A glutamine in a loop of the target, a bacterial winged helix-turn-helix domain-containing protein, sits at the centre of this site, with several parts of a 94-residue minibinder gathered around it. The structures and binding changes described here are all computational predictions, not observations.

Target sequence: MRYSEFKNLIEEDLRANPAGKTWKELKASLSLPYSQPCAEWIAQLELDIGLERKEKKGNALIWKLSRA

Starting binder: GKSVADQLEEVLVEALKDPKKAKRFVKSNKKVTKEEGTKDAAEAINILEKIVNKNEGKNPKKAAKKAKKALKKKAGKDVLEYLLPGLLFLVFKQ

This is the structural model for those sequences.
């Protein structure tokens, strides 16, 4: 998929889940085909939608919107 | 249209022309593997790291072909699909 499609899916899901989700949870709920999120898309999401990945749940970071 | 593996080879030719950018791509995505606990992606990134470090911009077409072959042999379909978007964004930023 294109970055803009990915951005819209992630933003919508994280807005619906303000407590945040791990990558594994996002991948499952959105049926994403990617083994991991590419670093380039993560960096762009930080700029475009205010993505933050600071807190951990187990061995993985929790994805949240700072503007949510 | 072209397969994901063929598209990956084409974009890798462009990425491997710039070894500094290719090394940053590898480093950044290794960090994501650690941060997200996505061990399945580690083998693909390690394959790319070896090729980037050995090639150093000398023969990007040959290196891209080697990378495609190694990734098809060692990596699942999901891993090929994850690399392509990142490399396309890196090379074309579109």
């Amino acid at each position: 998929m294109r970055y803009s499609e990915f951005k819209n899916l992630i933003e919508e899901d994280l807005r619906a889940n303000p407590a945040g989700k791990t990558w594994k949870e996002l991948k499952a709920s959105l049926s994403l085909p990617y083994s991991q999120p590419c670093a380039e898309w993560i960096a762009q999401l930080e700029l475009d939608i205010g993505l933050e990945r600071k807190e951990k749940k187990g061995n993985a970071l929790i994805w949240k919107l700072s503007r949510a | 249209g072209k397969s994901v593996a063929d598209q990956l080879e084409e974009v890798l030719v462009e990425a491997l022309k710039d070894p500094k950018k290719a090394k940053r791509f590898v480093k950044s995505n290794k960090k994501v593997t650690k941060e997200e606990g996505t061990k399945d992606a580690a083998e693909a990134i390690n394959i790319l790291e070896k090729i980037v470090n050995k090639n150093e911009g000398k023969n990007p077409k040959k290196a891209a072909k080697k990378a495609k072959k190694a990734l098809k042999k060692k990596a699942g379909k999901d891993v090929l699909e994850y690399l392509l978007p990142g490399l396309l964004f890196l090379v074309f930023k579109q």

That glutamine is Q36. The binder's helix 2 runs past it, from target E40 to target R53 and W63, while helix 5 lies against the target's Y34, W41 and Y3. Each variant is made from the template, meaning the best design so far.

Applied to the template, E36S is predicted to disfavor binding strongly. This helix 2 glutamate forms a salt bridge with target R53, hydrogen-bonds to W63 and rests against W23 and P37. Serine, short and uncharged, gives all of that up and only grazes target Q36, so the position appears to need reach, charge or both.

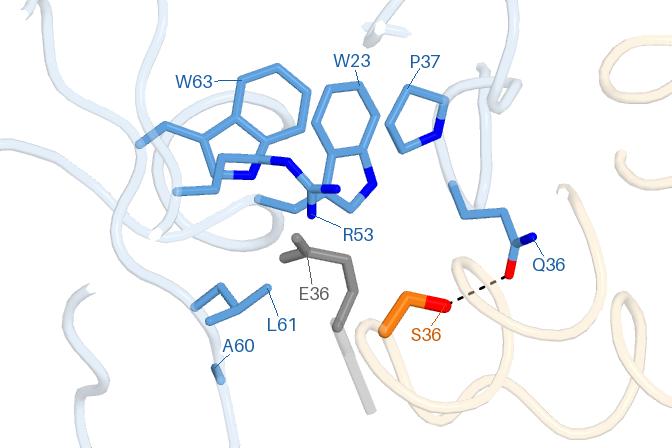
E36S with the old side chain in gray, the new one in orange, and target residues including W23, R53 and W63 in blue. Here and below, any dashes link polar atoms that lie close in one sampled model; the text counts only contacts that most of the models share.

For E36Y, the predicted consequence is that binding worsens. Tyrosine still reaches target W23 and P37 and also leans on Q36, but the links to R53 and W63 disappear. The retained packing may explain why it costs less than serine.

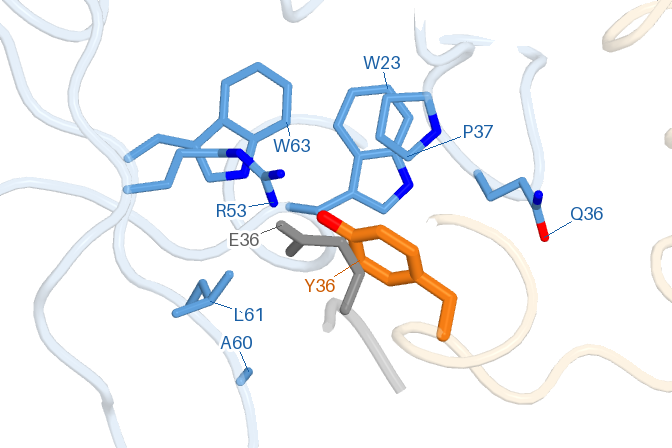
E36Y among target W23, Q36, P37, R53 and W63.

N29V, compared with the template, is predicted to reduce affinity. Binder N29, also in helix 2, hydrogen-bonds to target E40 and the backbone of A39, while its own backbone bonds to Q36. Valine has no polar side-chain group and merely brushes Q36 and A39, and the missing hydrogen bonds probably account for the loss.

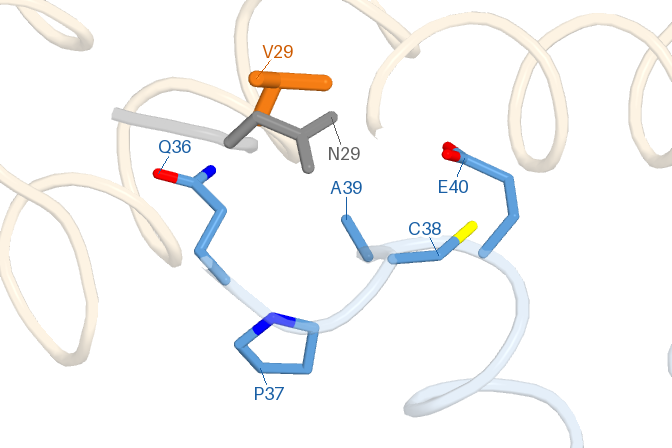
N29V beside the target stretch from Q36 to E40.

With E35M in place, computed binding is much weaker than for the template. This helix 2 glutamate pairs with target R53 and lies against L61, to which it is also bonded backbone to backbone. Methionine keeps only the packing, and neighboring binder E36 loses its bond to target W63. A greasy chain of similar length seems a poor replacement for a carboxylate near this arginine.

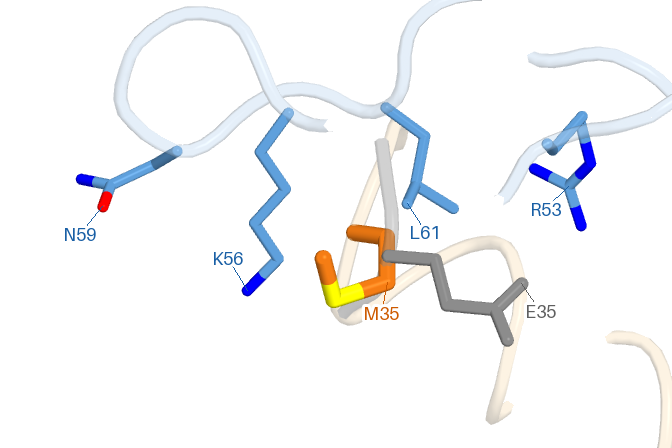
E35M with target R53, K56, N59 and L61.

Modelled in complex with the target, the F89L variant is seemingly a weaker binder. On helix 5, the phenylalanine ring spans target Y3, E40, W41 and Q44. Leucine holds on to E40 and W41 alone, which suggests that this partly aromatic patch rewards the breadth of a ring.

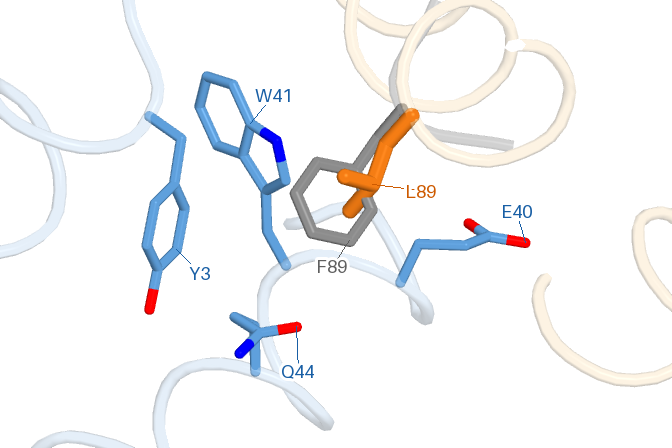
F89L against target Y3, E40, W41 and Q44.

As for T33I, the design is predicted to bind worse. Binder T33, in helix 2, hydrogen-bonds to target Q36 through both side chain and backbone. Isoleucine keeps the branched shape but lacks the hydroxyl and hardly meets Q36. New contacts elsewhere, including a backbone bond from binder Q94 to target Y3, apparently do not compensate.

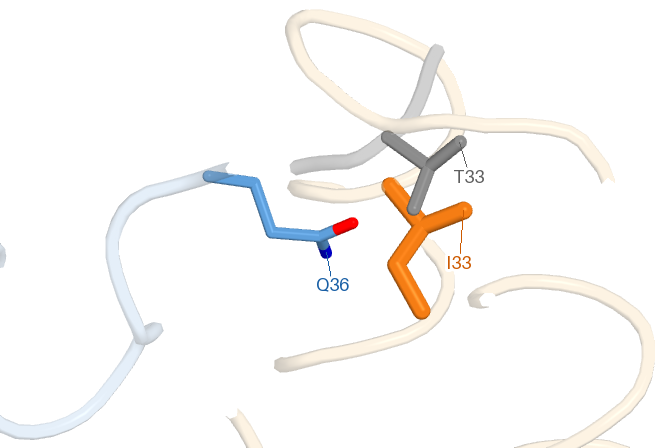
T33I next to target Q36.

Introduced into the template, V32A disfavors binding in the model. This helix 2 valine nestles among target Q36, P37, A39 and I42, whereas alanine reaches only A39. Binder E35 also loses its hold on target L61, so the valine may both fill a small hydrophobic niche and help seat the helix.

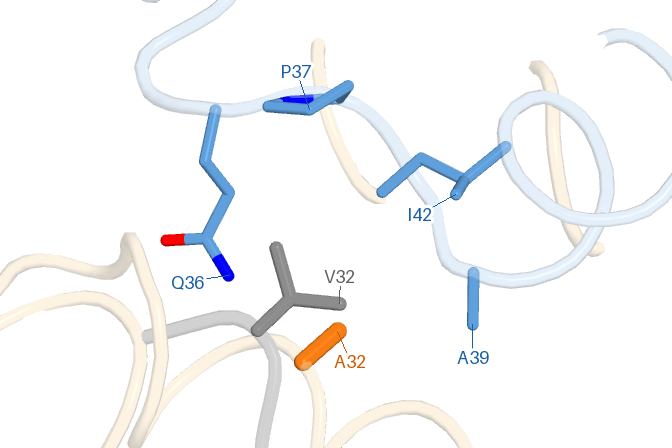
V32A with target Q36, P37, A39 and I42.

The computed consequence of T33L is that binding worsens. Like isoleucine, leucine trades the hydrogen bonds to target Q36 for a glancing contact, and binder V32 comes away from target Q36 and P37. A larger nonpolar side chain seems ill suited to the glutamine's amide, however it branches.

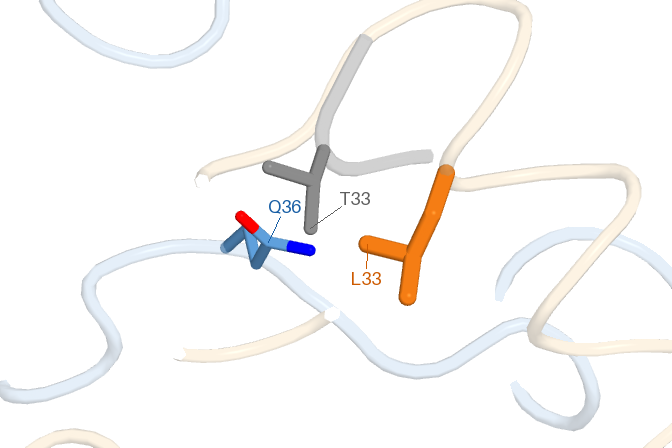
T33L next to target Q36.

Relative to the template, E81K is predicted to enhance affinity. The helix 5 glutamate scarcely reaches target P33 and Y34, while lysine settles against both. No salt bridge appears, so the likely benefit is its long aliphatic stem lying along the two rings. E81K is carried forward in the new template.

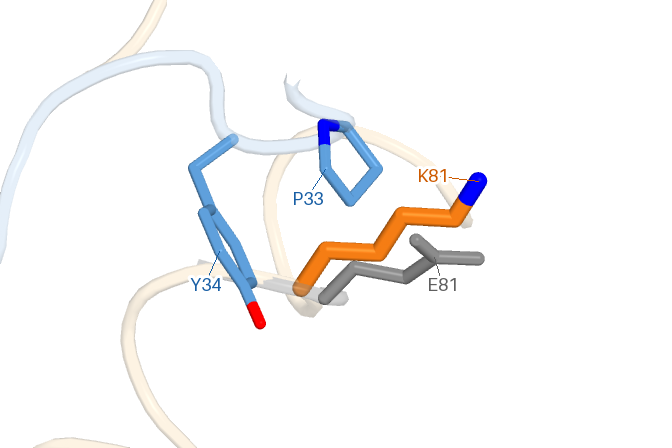
E81K beside target P33 and Y34.

With V79I in place, predicted binding is weaker than for this new template. The valine, on helix 5, only skims target S35, and isoleucine makes no consistent contact with the target. The contacts do not explain this result.

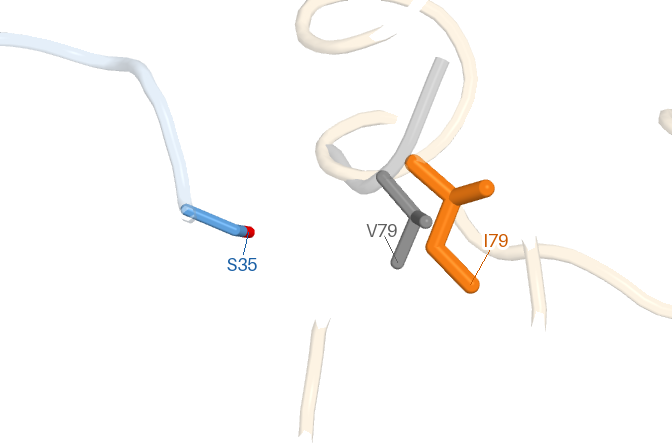
V79I near target S35.

The N29Y variant, as modelled, looks a much weaker binder. Tyrosine keeps the backbone bond to target Q36 and lies against that residue, but the side-chain bonds to A39 and E40 are gone. The ring presumably cannot put a polar group where the compact amide had one.

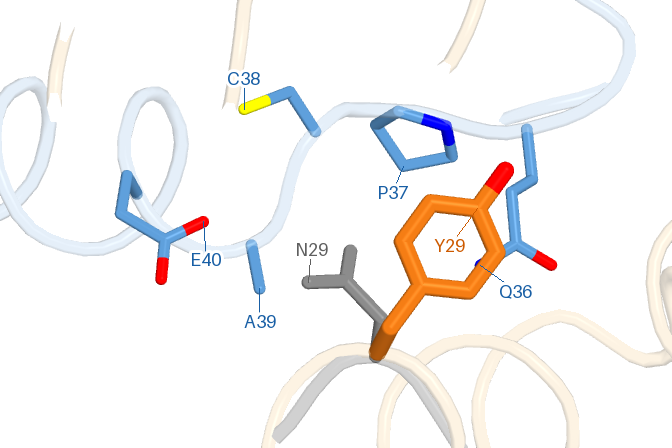
N29Y with target Q36, P37, C38, A39 and E40.

As for N29H, the design is expected to bind far worse. Histidine preserves the bonds to target Q36 and E40, yet only rests against A39 where asparagine bonded to its backbone. That points to the A39 bond as important, although valine also loses it and suffers less, so fitting a ring here may carry its own cost.

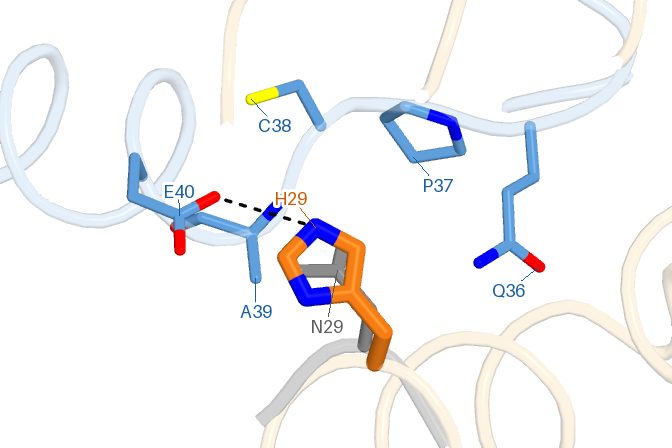
N29H alongside target residues Q36 to E40.

Applied to the template, T33S strongly disfavors binding in the prediction. Threonine's side-chain hydrogen bond to target Q36 gives way to one from the serine backbone, and binder E35 and K81 lose, respectively, a backbone bond to target L61 and contact with Y34. Threonine's methyl may orient the hydroxyl, though it is unclear why serine fares worse than the nonpolar substitutions did.

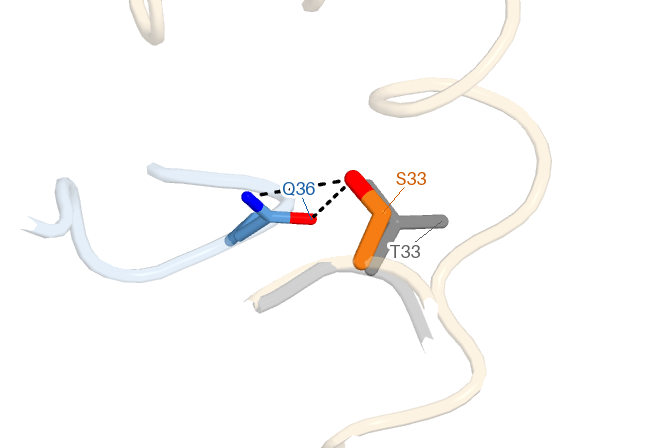
T33S next to target Q36.

For Y82D, the prediction is that binding holds. The helix 5 tyrosine lies against target Y34 and Q36, while aspartate stays by Q36 and hydrogen-bonds to both the side chain and backbone of S35. The new polar contacts seem to offset the lost ring and some loosening along helix 2. The template keeps its tyrosine.

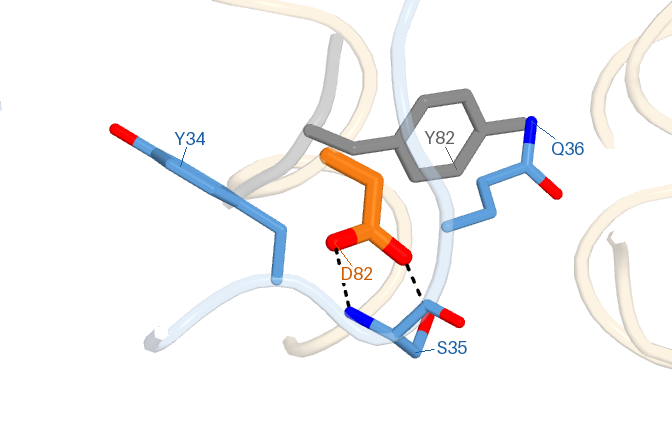
Y82D with target Y34, S35 and Q36.

F25I, set against the template, is predicted to reduce affinity. The phenylalanine in helix 2 covers target E40, which isoleucine only just reaches. Binder K81, Y82 and P85 also lose packing against the target, hinting that the ring helps hold helix 5 in position.

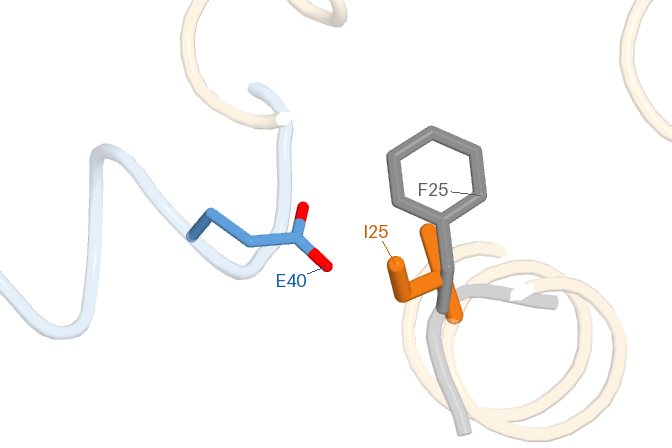
F25I beside target E40.

With N29A in place, computed binding is far weaker than for the template. Alanine has no amide to bond with target A39 and E40, which is a plausible cause. However, the model cannot place this variant reliably on the target, so its contacts are unknown.

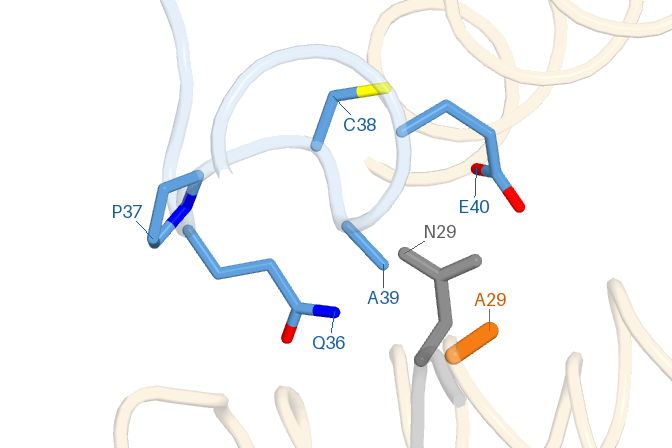
N29A with target residues Q36 to E40.

In the modelled complex, the P85E variant is seemingly a stronger binder. Proline sits against target Y34 and W41; glutamate keeps that packing and adds hydrogen bonds to Y34 and the backbone of M1. Binder D78 now engages target S35, although helix 2 sheds some contacts. The new bonds probably help, as may removing a proline from helix 5. P85E joins E81K in the template.

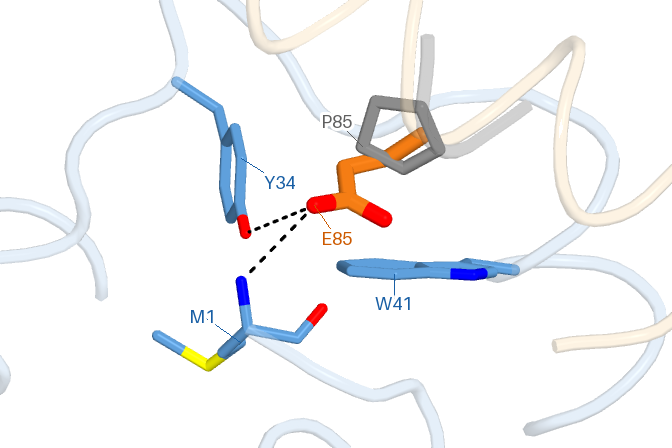
P85E among target M1, Y34 and W41.

As for E85D, the design is predicted to bind better. Aspartate makes the same contacts with target M1, Y34 and W41 as glutamate. The differences lie elsewhere: binder N29 regains its backbone bond to target Q36, and binder E36 and T38 settle against target W23 and Q36, respectively. The shorter side chain may let the whole binder sit more snugly, and it is kept.

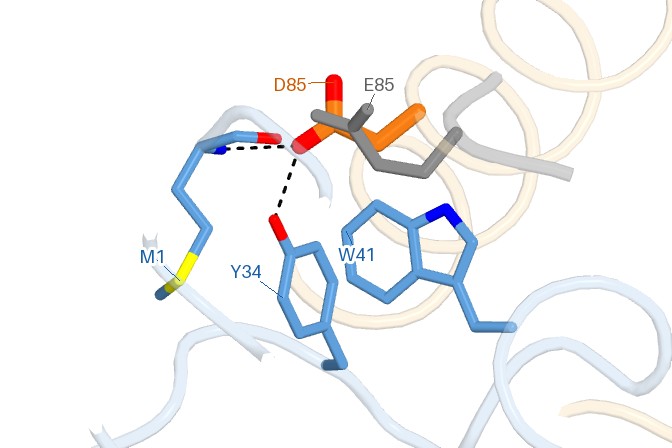
E85D among target M1, Y34 and W41.

The best design overall is therefore E81K/P85D relative to the start. It is predicted to bind far better than the starting binder, and its interface is modelled with confidence.

Final binder: GKSVADQLEEVLVEALKDPKKAKRFVKSNKKVTKEEGTKDAAEAINILEKIVNKNEGKNPKKAAKKAKKALKKKAGKDVLKYLLDGLLFLVFKQ

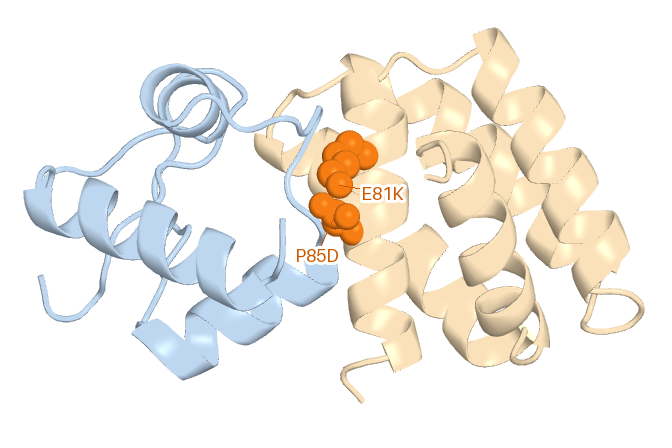
The whole final complex, with the target in pale blue, the binder in pale orange and the side chains that differ from the start as orange spheres.

The predictions favor a binder whose helix 2 closely matches the target's polar groups: asparagine at 29 for target E40 and the A39 backbone, threonine at 33 for Q36, and glutamates at 35 and 36 for R53, with the latter also reaching W63. Packing is best served by valine at 32, next to target P37 and I42, and by phenylalanines at 25 and 89, over target E40 and the W41 patch.

The predicted gains lie on helix 5, around target Y34, with lysine at 81 and a carboxylate, preferably aspartate, at 85. In the final model binder D78 adds a salt bridge to target K27 and a backbone bond to S35, while position 82 tolerated either tyrosine or aspartate when tested. The predictions argue against removing either acid near target R53, shrinking the hydrophobic side chains at 25, 32 or 89, enlarging binder V79 to isoleucine, or replacing binder N29 or T33, even with residues that can still form hydrogen bonds.